Scientist: The target is a thioredoxin family protein from Fusobacterium.

Its sequence: MRGLEEIYLKGFGYDKYLGIASQDELEKLEELYKNIVISDEFVNKIKTINKKVSVLISVETWCPFARVFLTTLRKVNEINHIFDLSLITYGRGVSELAGYVKINEDDFVVPTAVFLDNNFSKLRVFNGFPEKYHKEDTLDTIDATRNYLKGKSVNDILEDILKIF

The starting nanobody, numbered sequentially along its chain: QVQLVESGGGLVQPGGSLRLSCAASGRSLSTFSRLVMAWFRQAPGQGLEAVATISVDGSNIYYADSVKGRFTISRDNSKNTLYLQMNSLRAEDTAVYYCAAKREDQKLFPYWGQGTLVTVSS

The predicted pose of the binder on its target:
Amino acid sequence: MRGLEEIYLKGFGYDKYLGIASQDELEKLEELYKNIVISDEFVNKIKTINKKVSVLISVETWCPFARVFLTTLRKVNEINHIFDLSLITYGRGVSELAGYVKINEDDFVVPTAVFLDNNFSKLRVFNGFPEKYHKEDTLDTIDATRNYLKGKSVNDILEDILKIF
Amino acid sequence: QVQLVESGGGLVQPGGSLRLSCAASGRSLSTFSRLVMAWFRQAPGQGLEAVATISVDGSNIYYADSVKGRFTISRDNSKNTLYLQMNSLRAEDTAVYYCAAKREDQKLFPYWGQGTLVTVSS
């Protein structure tokens, strides 16, 4: 598969991509790392997974949503290294990735992650935040956003992305 | 995606005023008028705080208690621009201020600017 595989192979690894982040952004990532607590239920589920998935991510470290997502993946991989990561910019995401995952450019946000099998076929798309948040009408959206960006919604992220297993 | 760019940040003395702007670009002008808009801020070493929100037509506005009576959110849909007028500034208002947007049917704000720094210091 030329499209998604080529994009994946030309992305940056996690450490290289974060190597160009500002010191302020790195400090915010470390604060999230300290605050995020994965539930025992999901820790146990992650430990039982015995395959690897490639994850192509359109992401920017200045974006608070992106920082939560990246930190969640870091914590998962520390429990069991199941995700091989390839990171690309927002601009490359819009221009190169949006068409392959059939996301309208207006709906394309960072982070957008595509989970890929061993043949680089699409298993799942994570578009900005968990699917259950895309269609809810709520008067407390500010509070939901604040809690999400503090890392308090990590289990909702895991419930979404671990559906691929 | 709607691209959001904040401006108007800077250094100001306590009791002073600043006006922040957030310009939307990249897509149709009609896209801005369908977005609920918000200002968020993050002070050094602190978590993200919601400051204010404004509905698509400007008819519903919400402020955090910490800024009520001092800050005014507004929008000009003809210019695709969101504003935050900040009066009677205090040292605790020092933060990076972010413009954010969502569609009415979304729970979270998926569209964010890169932020503008406001420093309130003697």
């Amino acid at each position: 598969m030329r499209g998604l595989e080529e994009i994946y192979l030309k992305g940056f690894g996690y450490d290289k991509y974060l190597g160009i982040a500002s010191q302020d952004e790195l400090e915010k990532l470390e604060e999230l790392y300290k605050n995020i607590v994965i539930s025992d239920e999901f820790v146990n589920k992650i430990k039982t997974i015995n395959k690897k998935v490639s994850v192509l991510i359109s992401v920017e470290t200045w974006c608070p949503f992106a920082r939560v997502f990246l930190t969640t993946l870091r914590k998962v991989n520390e429990i069991n290294h199941i995700f091989d990561l390839s990171l690309i910019t927002y601009g490359r995401g819009v221009s190169e990735l949006a068409g392959y995952v059939k996301i309208n450019e207006d709906d394309f946000v960072v982070p957008t992650a595509v989970f890929l099998d061993n043949n680089f076929s699409k298993l799942r798309v994570f578009n900005g935040f968990p699917e259950k948040y895309h269609k809810e009408d709520t008067l407390d959206t500010i509070d939901a956003t604040r809690n999400y960006l503090k890392g308090k919604s990590v289990n909702d992220i895991l419930e979404d992305i671990l559906k691929i297993f | 995606q709607v691209q959001l760019v904040e401006s108007g940040g800077g250094l100001v003395q306590p009791g002073g005023s600043l006006r922040l702007s957030c310009a939307a670009s990249g897509r149709s002008l009609s896209t801005f008028s369908r977005l609920v808009m918000a200002w968020f801020r993050q002070a050094p070493g602190q978590g993200l705080e919601a400051v204010a929100t404004i509905s698509v037509d400007g008819s519903n506005i919400y402020y955090a208690d910490s800024v009520k009576g001092r800050f005014t959110i507004s929008r000009d849909n003809s210019k695709n621009t969101l504003y935050l007028q900040m009066n009677s500034l205090r040292a605790e208002d020092t933060a990076v201020y972010y413009c954010a947007a969502k569609r009415e049917d979304q729970k979270l704000f998926p569209y964010w600017g890169q932020g503008t720094l406001v420093t309130v210091s003697s």

Colleague: All structures and outcomes here are computed predictions, with no experimental confirmation.

Scientist: Is T53N/F109V likely to reinforce the interaction with the target?

Colleague: No, it likely undermines it badly. In the starting design, binder Thr53 in CDR2 rests against target Ile142, and binder Phe109 in CDR3 against target Thr141. The variant cannot be placed reliably. A more polar residue at one site and a smaller one at the other may weaken packing, though their effects cannot be separated.

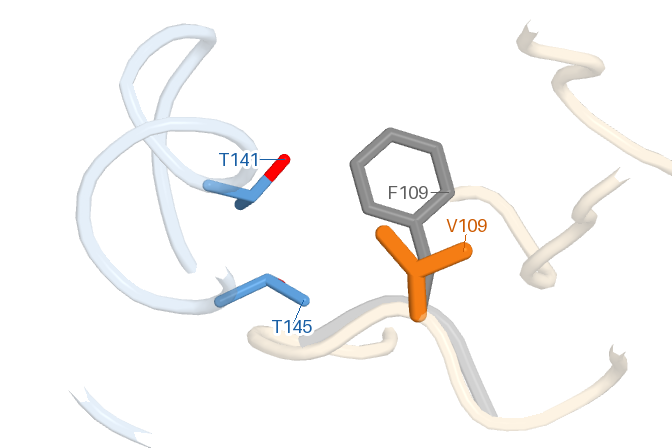
F109V beside target Thr141 and Thr145, with the old side chain gray, the new one orange and target residues blue. Here and below, any dashes link polar atoms that lie close in one sampled model; the text goes by what most predictions agree on, which may be fewer bonds.

Scientist: Does R27S/P110T make a better or a worse binder?

Colleague: A worse binder, by prediction. The parent's CDR1 Arg27 forms a salt bridge with target Glu105, and its CDR3 Pro110 lies against target Phe129. Serine cannot supply that charge pairing, a plausible cost, but the variant's position is uncertain and either replacement could be responsible.

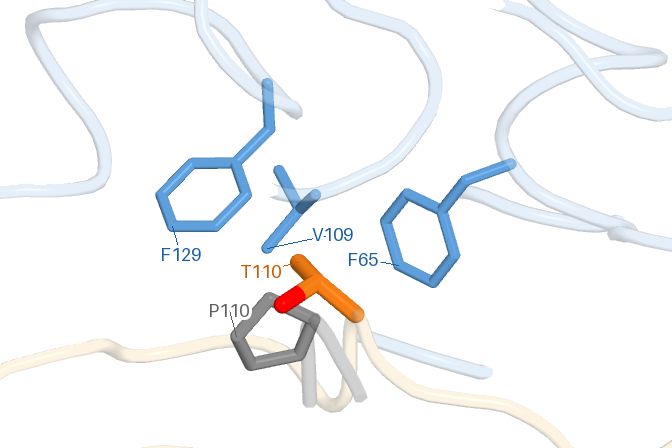
P110T with target Phe65, Val109 and Phe129.

Scientist: True or false: with N60K/K107S, the binder no longer binds as well as the parent.

Colleague: False; it is predicted to bind better, and becomes the parent. Binder position 60 in CDR2 has no stable target contact either way. In CDR3, Ser107 keeps the lysine's backbone pairing with target Tyr133 and adds a side-chain hydrogen bond to that backbone, while giving up packing on target Tyr133 and Ala144 and a bond to Thr141. Elsewhere, binder Gln1 gains a bond to the backbone of target Val110, and binder Phe40 leaves target Thr145. A small hydroxyl may suit this stretch of backbone, but neither replacement is tested alone.

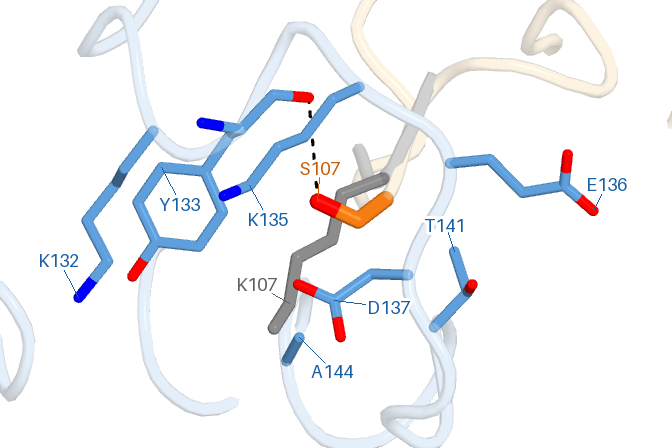
K107S with target residues including Tyr133, Lys135, Thr141 and Ala144.

Scientist: Explain briefly how Y62W/L108F changes binding.

Colleague: It sharply erodes predicted binding. The parent's CDR2 Tyr62 touches target Ile142, while its CDR3 Leu108 sits in a largely hydrophobic pocket of target Phe65, Phe129, Tyr133, Ala144, Thr145 and Tyr148. Both replacements add bulk, so crowding is a reasonable guess, without a dependable model of the variant to confirm it.

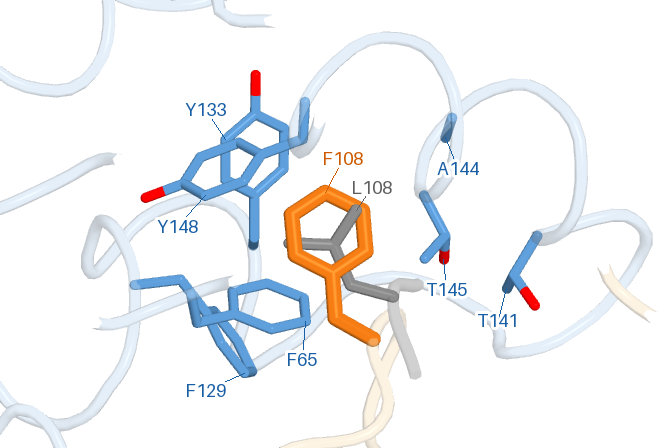
L108F among target residues including Phe65, Phe129, Tyr133 and Tyr148.

Scientist: If the S28T variant were built, would it beat the parent?

Colleague: Probably not; it is expected to fall far short. Binder Ser28 in CDR1 only grazes target Asp106, and with threonine no clear binding arrangement emerges. The added methyl might disturb the loop, but the contacts do not explain so large a loss.

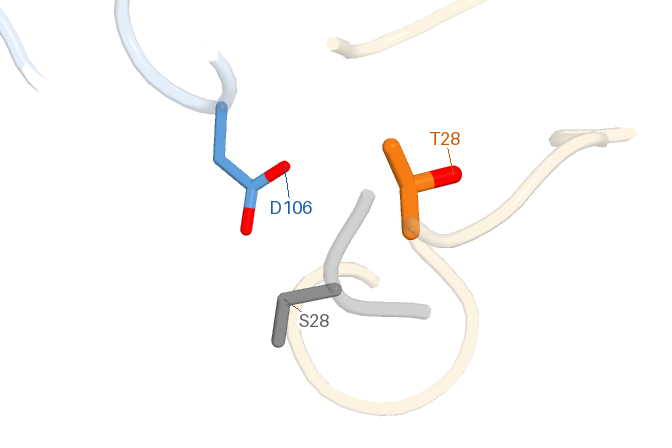
S28T beside target Asp106.

Scientist: Is D105G likely to reinforce the interaction?

Colleague: No, it likely undermines it severely. Binder Asp105 in CDR3 pairs backbone to backbone with target Lys135. Glycine could make that bond too, so its flexibility may be the problem, loosening the loop. The variant's own contacts are uncertain.

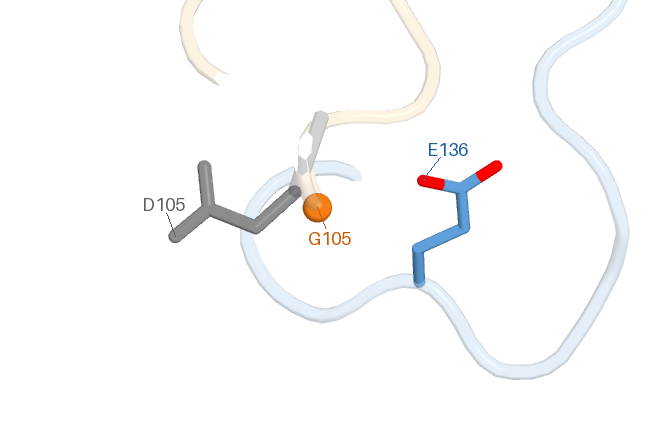
D105G beside target Glu136.

Scientist: Would R27D/S28R give a better or a worse binder?

Colleague: A far worse binder, as modelled, with no trustworthy placement. The parent's Arg27 pairs with target Glu105, and its Ser28 lies near target Asp106. Aspartate at 27 would face an acidic patch, suggesting repulsion that a neighbouring arginine does not offset, though Arg28 could do harm itself.

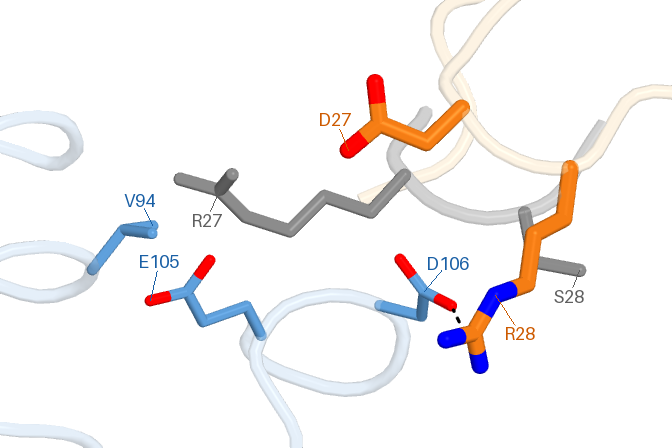
R27D/S28R with target Val94, Glu105 and Asp106.

Scientist: True or false: with R27Y, the binder no longer binds as well as the parent.

Colleague: True, it is predicted to bind much less well. Binder Arg27 both leans on target Glu105 and pairs with its charge. Where tyrosine would sit is unclear, but it cannot form that salt bridge, which suggests the positive charge matters.

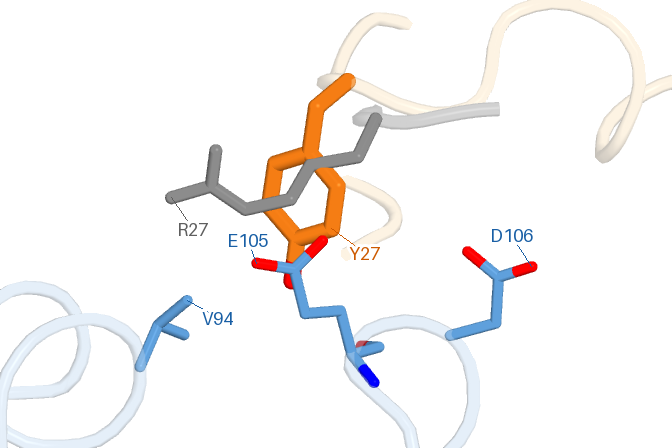
R27Y with target Val94, Glu105 and Asp106.

Scientist: How does P110Q change binding?

Colleague: It boosts predicted binding, and is carried forward. Binder Gln110 keeps the proline's contact with target Phe129 and also reaches target Val109, so the longer side chain may cover this nonpolar surface better. Binder Arg27 gains a salt bridge to target Asp106, which binder Ser28 now presses against. Binder Ser107 trades its side-chain bond to target Tyr133 for packing.

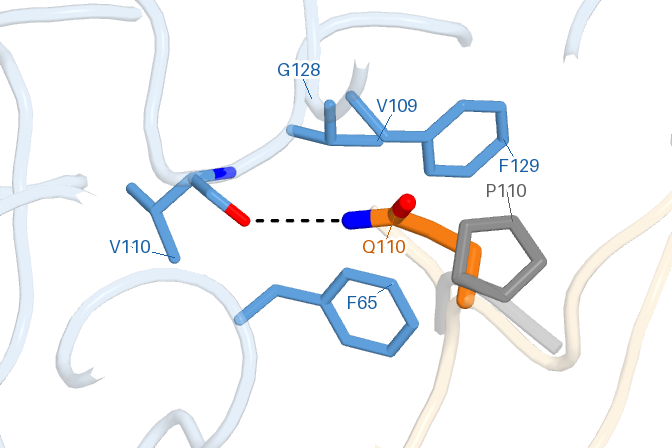
P110Q with target Phe65, Val109, Val110, Gly128 and Phe129.

Scientist: Assuming S107D/Q110D were built, would it beat the parent?

Colleague: Probably not; the prediction puts it far behind. The parent's Ser107 hydrogen-bonds with the backbone of target Tyr133 and Lys135, and its Gln110 covers target Val109 and Phe129. The variant finds no convincing fit. One new carboxylate would lie near target Glu136 and Asp137, the other against nonpolar groups, and either could be costly.

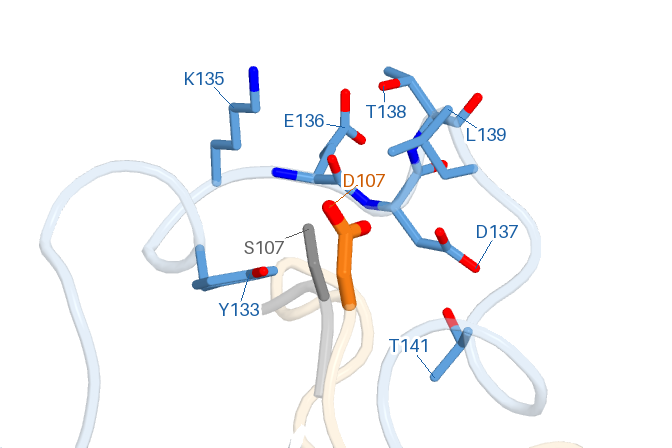
S107D laid onto the parent's pose, with target residues including Tyr133, Lys135, Glu136 and Asp137.

Scientist: Is the interaction likely to be reinforced by R27Y/T53L?

Colleague: No, likely undermined. Binder Tyr27 rests on target Val94, giving up the arginine's salt bridges to target Glu105 and Asp106. Binder Leu53 touches target Ile142, as threonine does. New hydrogen bonds from CDR3 to target His134 and Thr141 do not rescue the design. Given the earlier round with R27Y alone, the lost charge is the likelier cause.

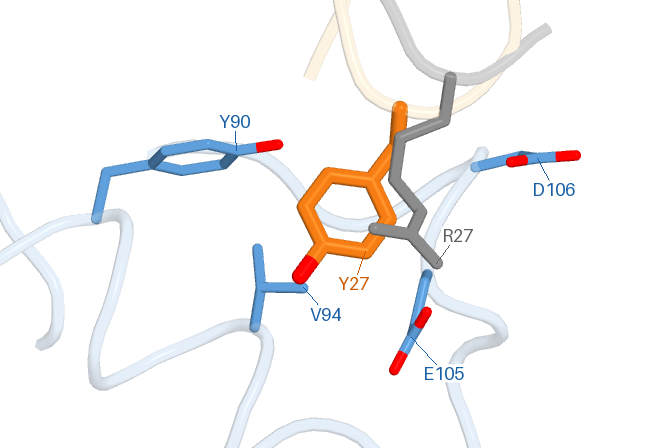
R27Y with target Tyr90, Val94, Glu105 and Asp106.

Scientist: Does F109S turn this into a better or a worse binder?

Colleague: A much worse binder, by prediction. Binder Ser109 keeps the backbone hydrogen bond to target Thr145 but loses the ring's packing against target Thr141 and Thr145. Binder Arg27 also loses its bridge to target Asp106, and binder Ser107 its packing on target Tyr133. This helix face appears to need a large nonpolar cover, consistent with the round containing F109V.

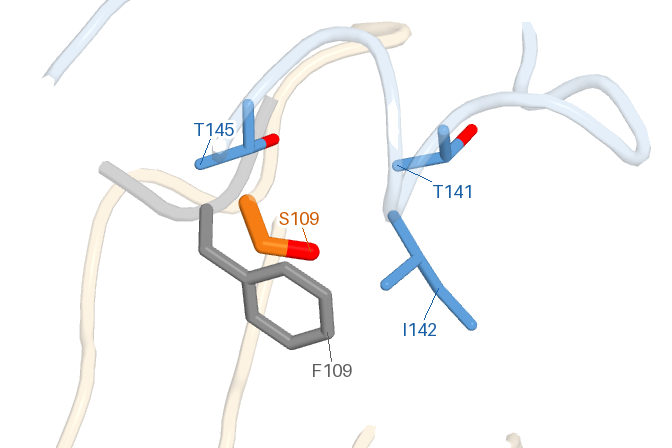
F109S with target Thr141, Ile142 and Thr145.

Scientist: True or false: with R27D, the binder no longer binds as well as the parent.

Colleague: True, its computed binding is weaker. The salt bridges to target Glu105 and Asp106 disappear, and binder Asp27 merely brushes target Tyr90, Val94 and Asp106. Binder Gln106 gains a hydrogen bond to target His134, apparently too little to make up for an acid facing acids.

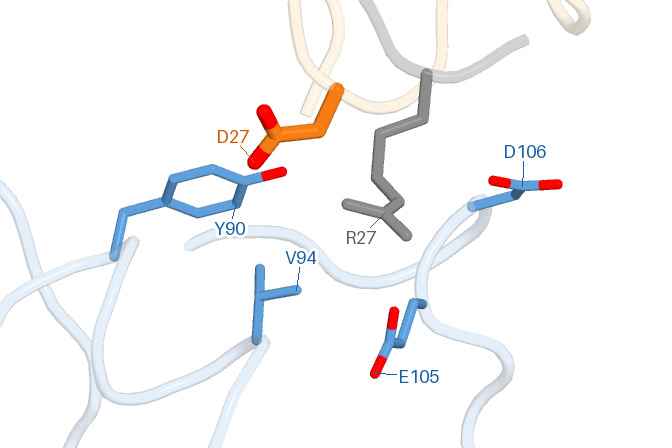
R27D with target Tyr90, Val94, Glu105 and Asp106.

Scientist: Explain briefly what T53L/L108V does to binding.

Colleague: It erodes modelled binding. Binder Leu53 still meets target Ile142, though binder Tyr62 no longer does. Binder Val108 stays in the pocket but falls short of target Thr145 and Tyr148, and gains elsewhere, such as binder Gln110 reaching target Phe65, do not compensate. An underfilled pocket is plausible, although T53L may contribute.

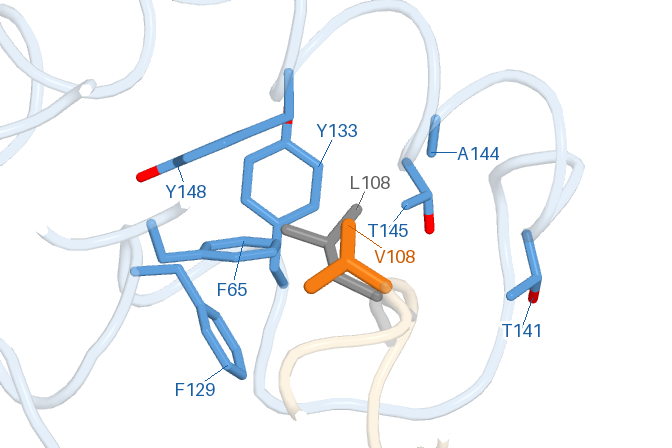
L108V among target residues including Phe65, Phe129, Thr145 and Tyr148.

Scientist: If V36I/Q110H were built, would it beat the parent?

Colleague: Most likely yes, by a wide predicted margin, and it becomes the parent. Binder position 36 in CDR1 makes no lasting target contact before or after. Binder His110 keeps target Val109 and Phe129, adds target Phe65, and hydrogen-bonds to the backbone of target Val110. A ring with polar nitrogens seems well suited to aromatic neighbours beside accessible backbone, though Ile36 could help indirectly.

Meanwhile, binder Arg27 settles against target Tyr90 and Val94 and loses its bridge to Asp106. Binder Ser28 bonds to the backbone of target Glu105, and binder Thr53 leaves target Ile142.

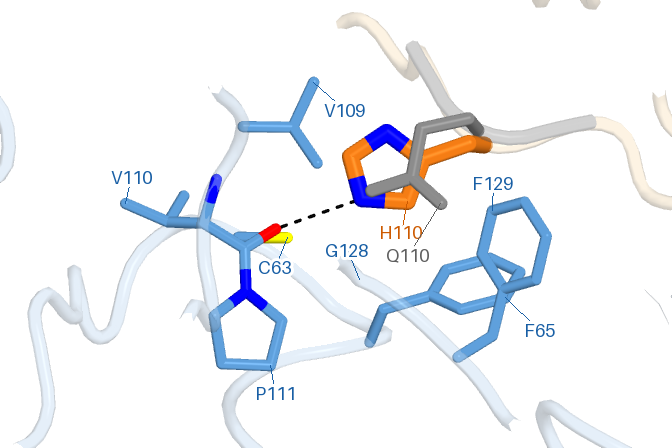
Q110H with target residues including Phe65, Val109, Val110 and Phe129.

Scientist: Is D105Q likely to reinforce the interaction?

Colleague: No, it likely leaves it about as is, so the parent stays. Binder Gln105 makes the same backbone bonds to target Lys135 and Glu136 as aspartate. Together with the glycine result, this suggests that backbone shape matters here more than charge.

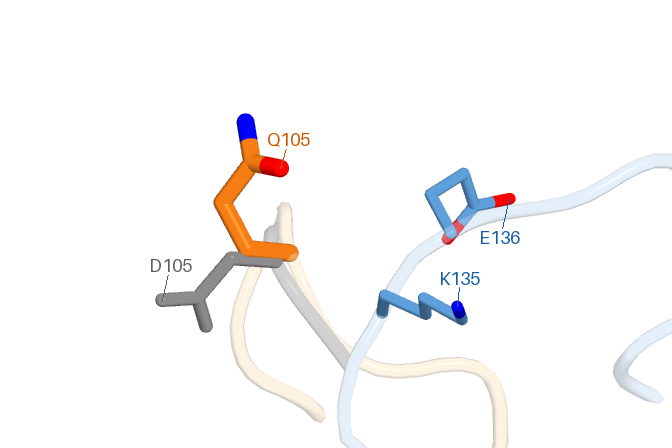
D105Q with target Lys135 and Glu136.

Scientist: Which design is best overall?

Colleague: The one carrying V36I/N60K/K107S/P110H, predicted to bind far better than the start, with a confidently modelled interface.

Its sequence: QVQLVESGGGLVQPGGSLRLSCAASGRSLSTFSRLIMAWFRQAPGQGLEAVATISVDGSKIYYADSVKGRFTISRDNSKNTLYLQMNSLRAEDTAVYYCAAKREDQSLFHYWGQGTLVTVSS

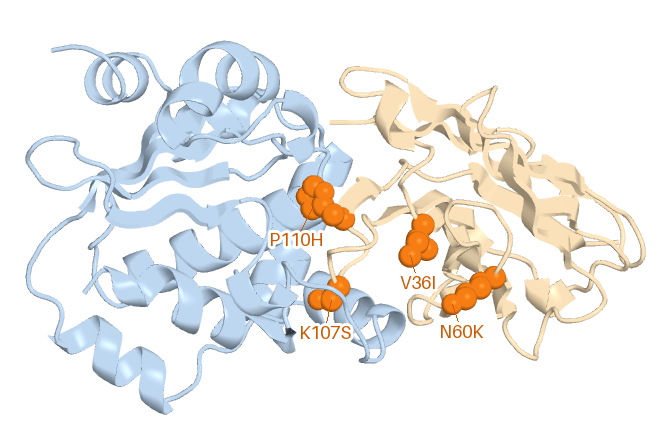
The whole final complex, with the target pale blue, the binder pale orange and side chains that differ from the start as orange spheres.

Scientist: What does this target want from a binder?

Colleague: The predictions favor a CDR3 that fits the target's nonpolar surface closely: leucine at 108 in the aromatic-lined pocket, phenylalanine at 109 over target Thr141 and Thr145, and a residue at 110 that can both pack and hydrogen-bond, with histidine in the best design. Binder positions 105 and 107 pair with the target's backbone. Aspartate or glutamine serves at 105, and serine fits at 107, although Ser107 and His110 each arrive with a second replacement.

In CDR1, they favor Arg27 and Ser28 facing the acidic target Glu105 and Asp106. The binder's framework also takes part, with Gln1 against target Tyr90 and Trp112 against target Pro64 and Leu149, though neither is varied.

They argue against losing the positive charge at binder position 27, and against threonine at 28, glycine at 105 or a small residue at 109. Less certainly, since the evidence comes from paired replacements, they disfavor resizing Leu108 and placing acids at 107 and 110.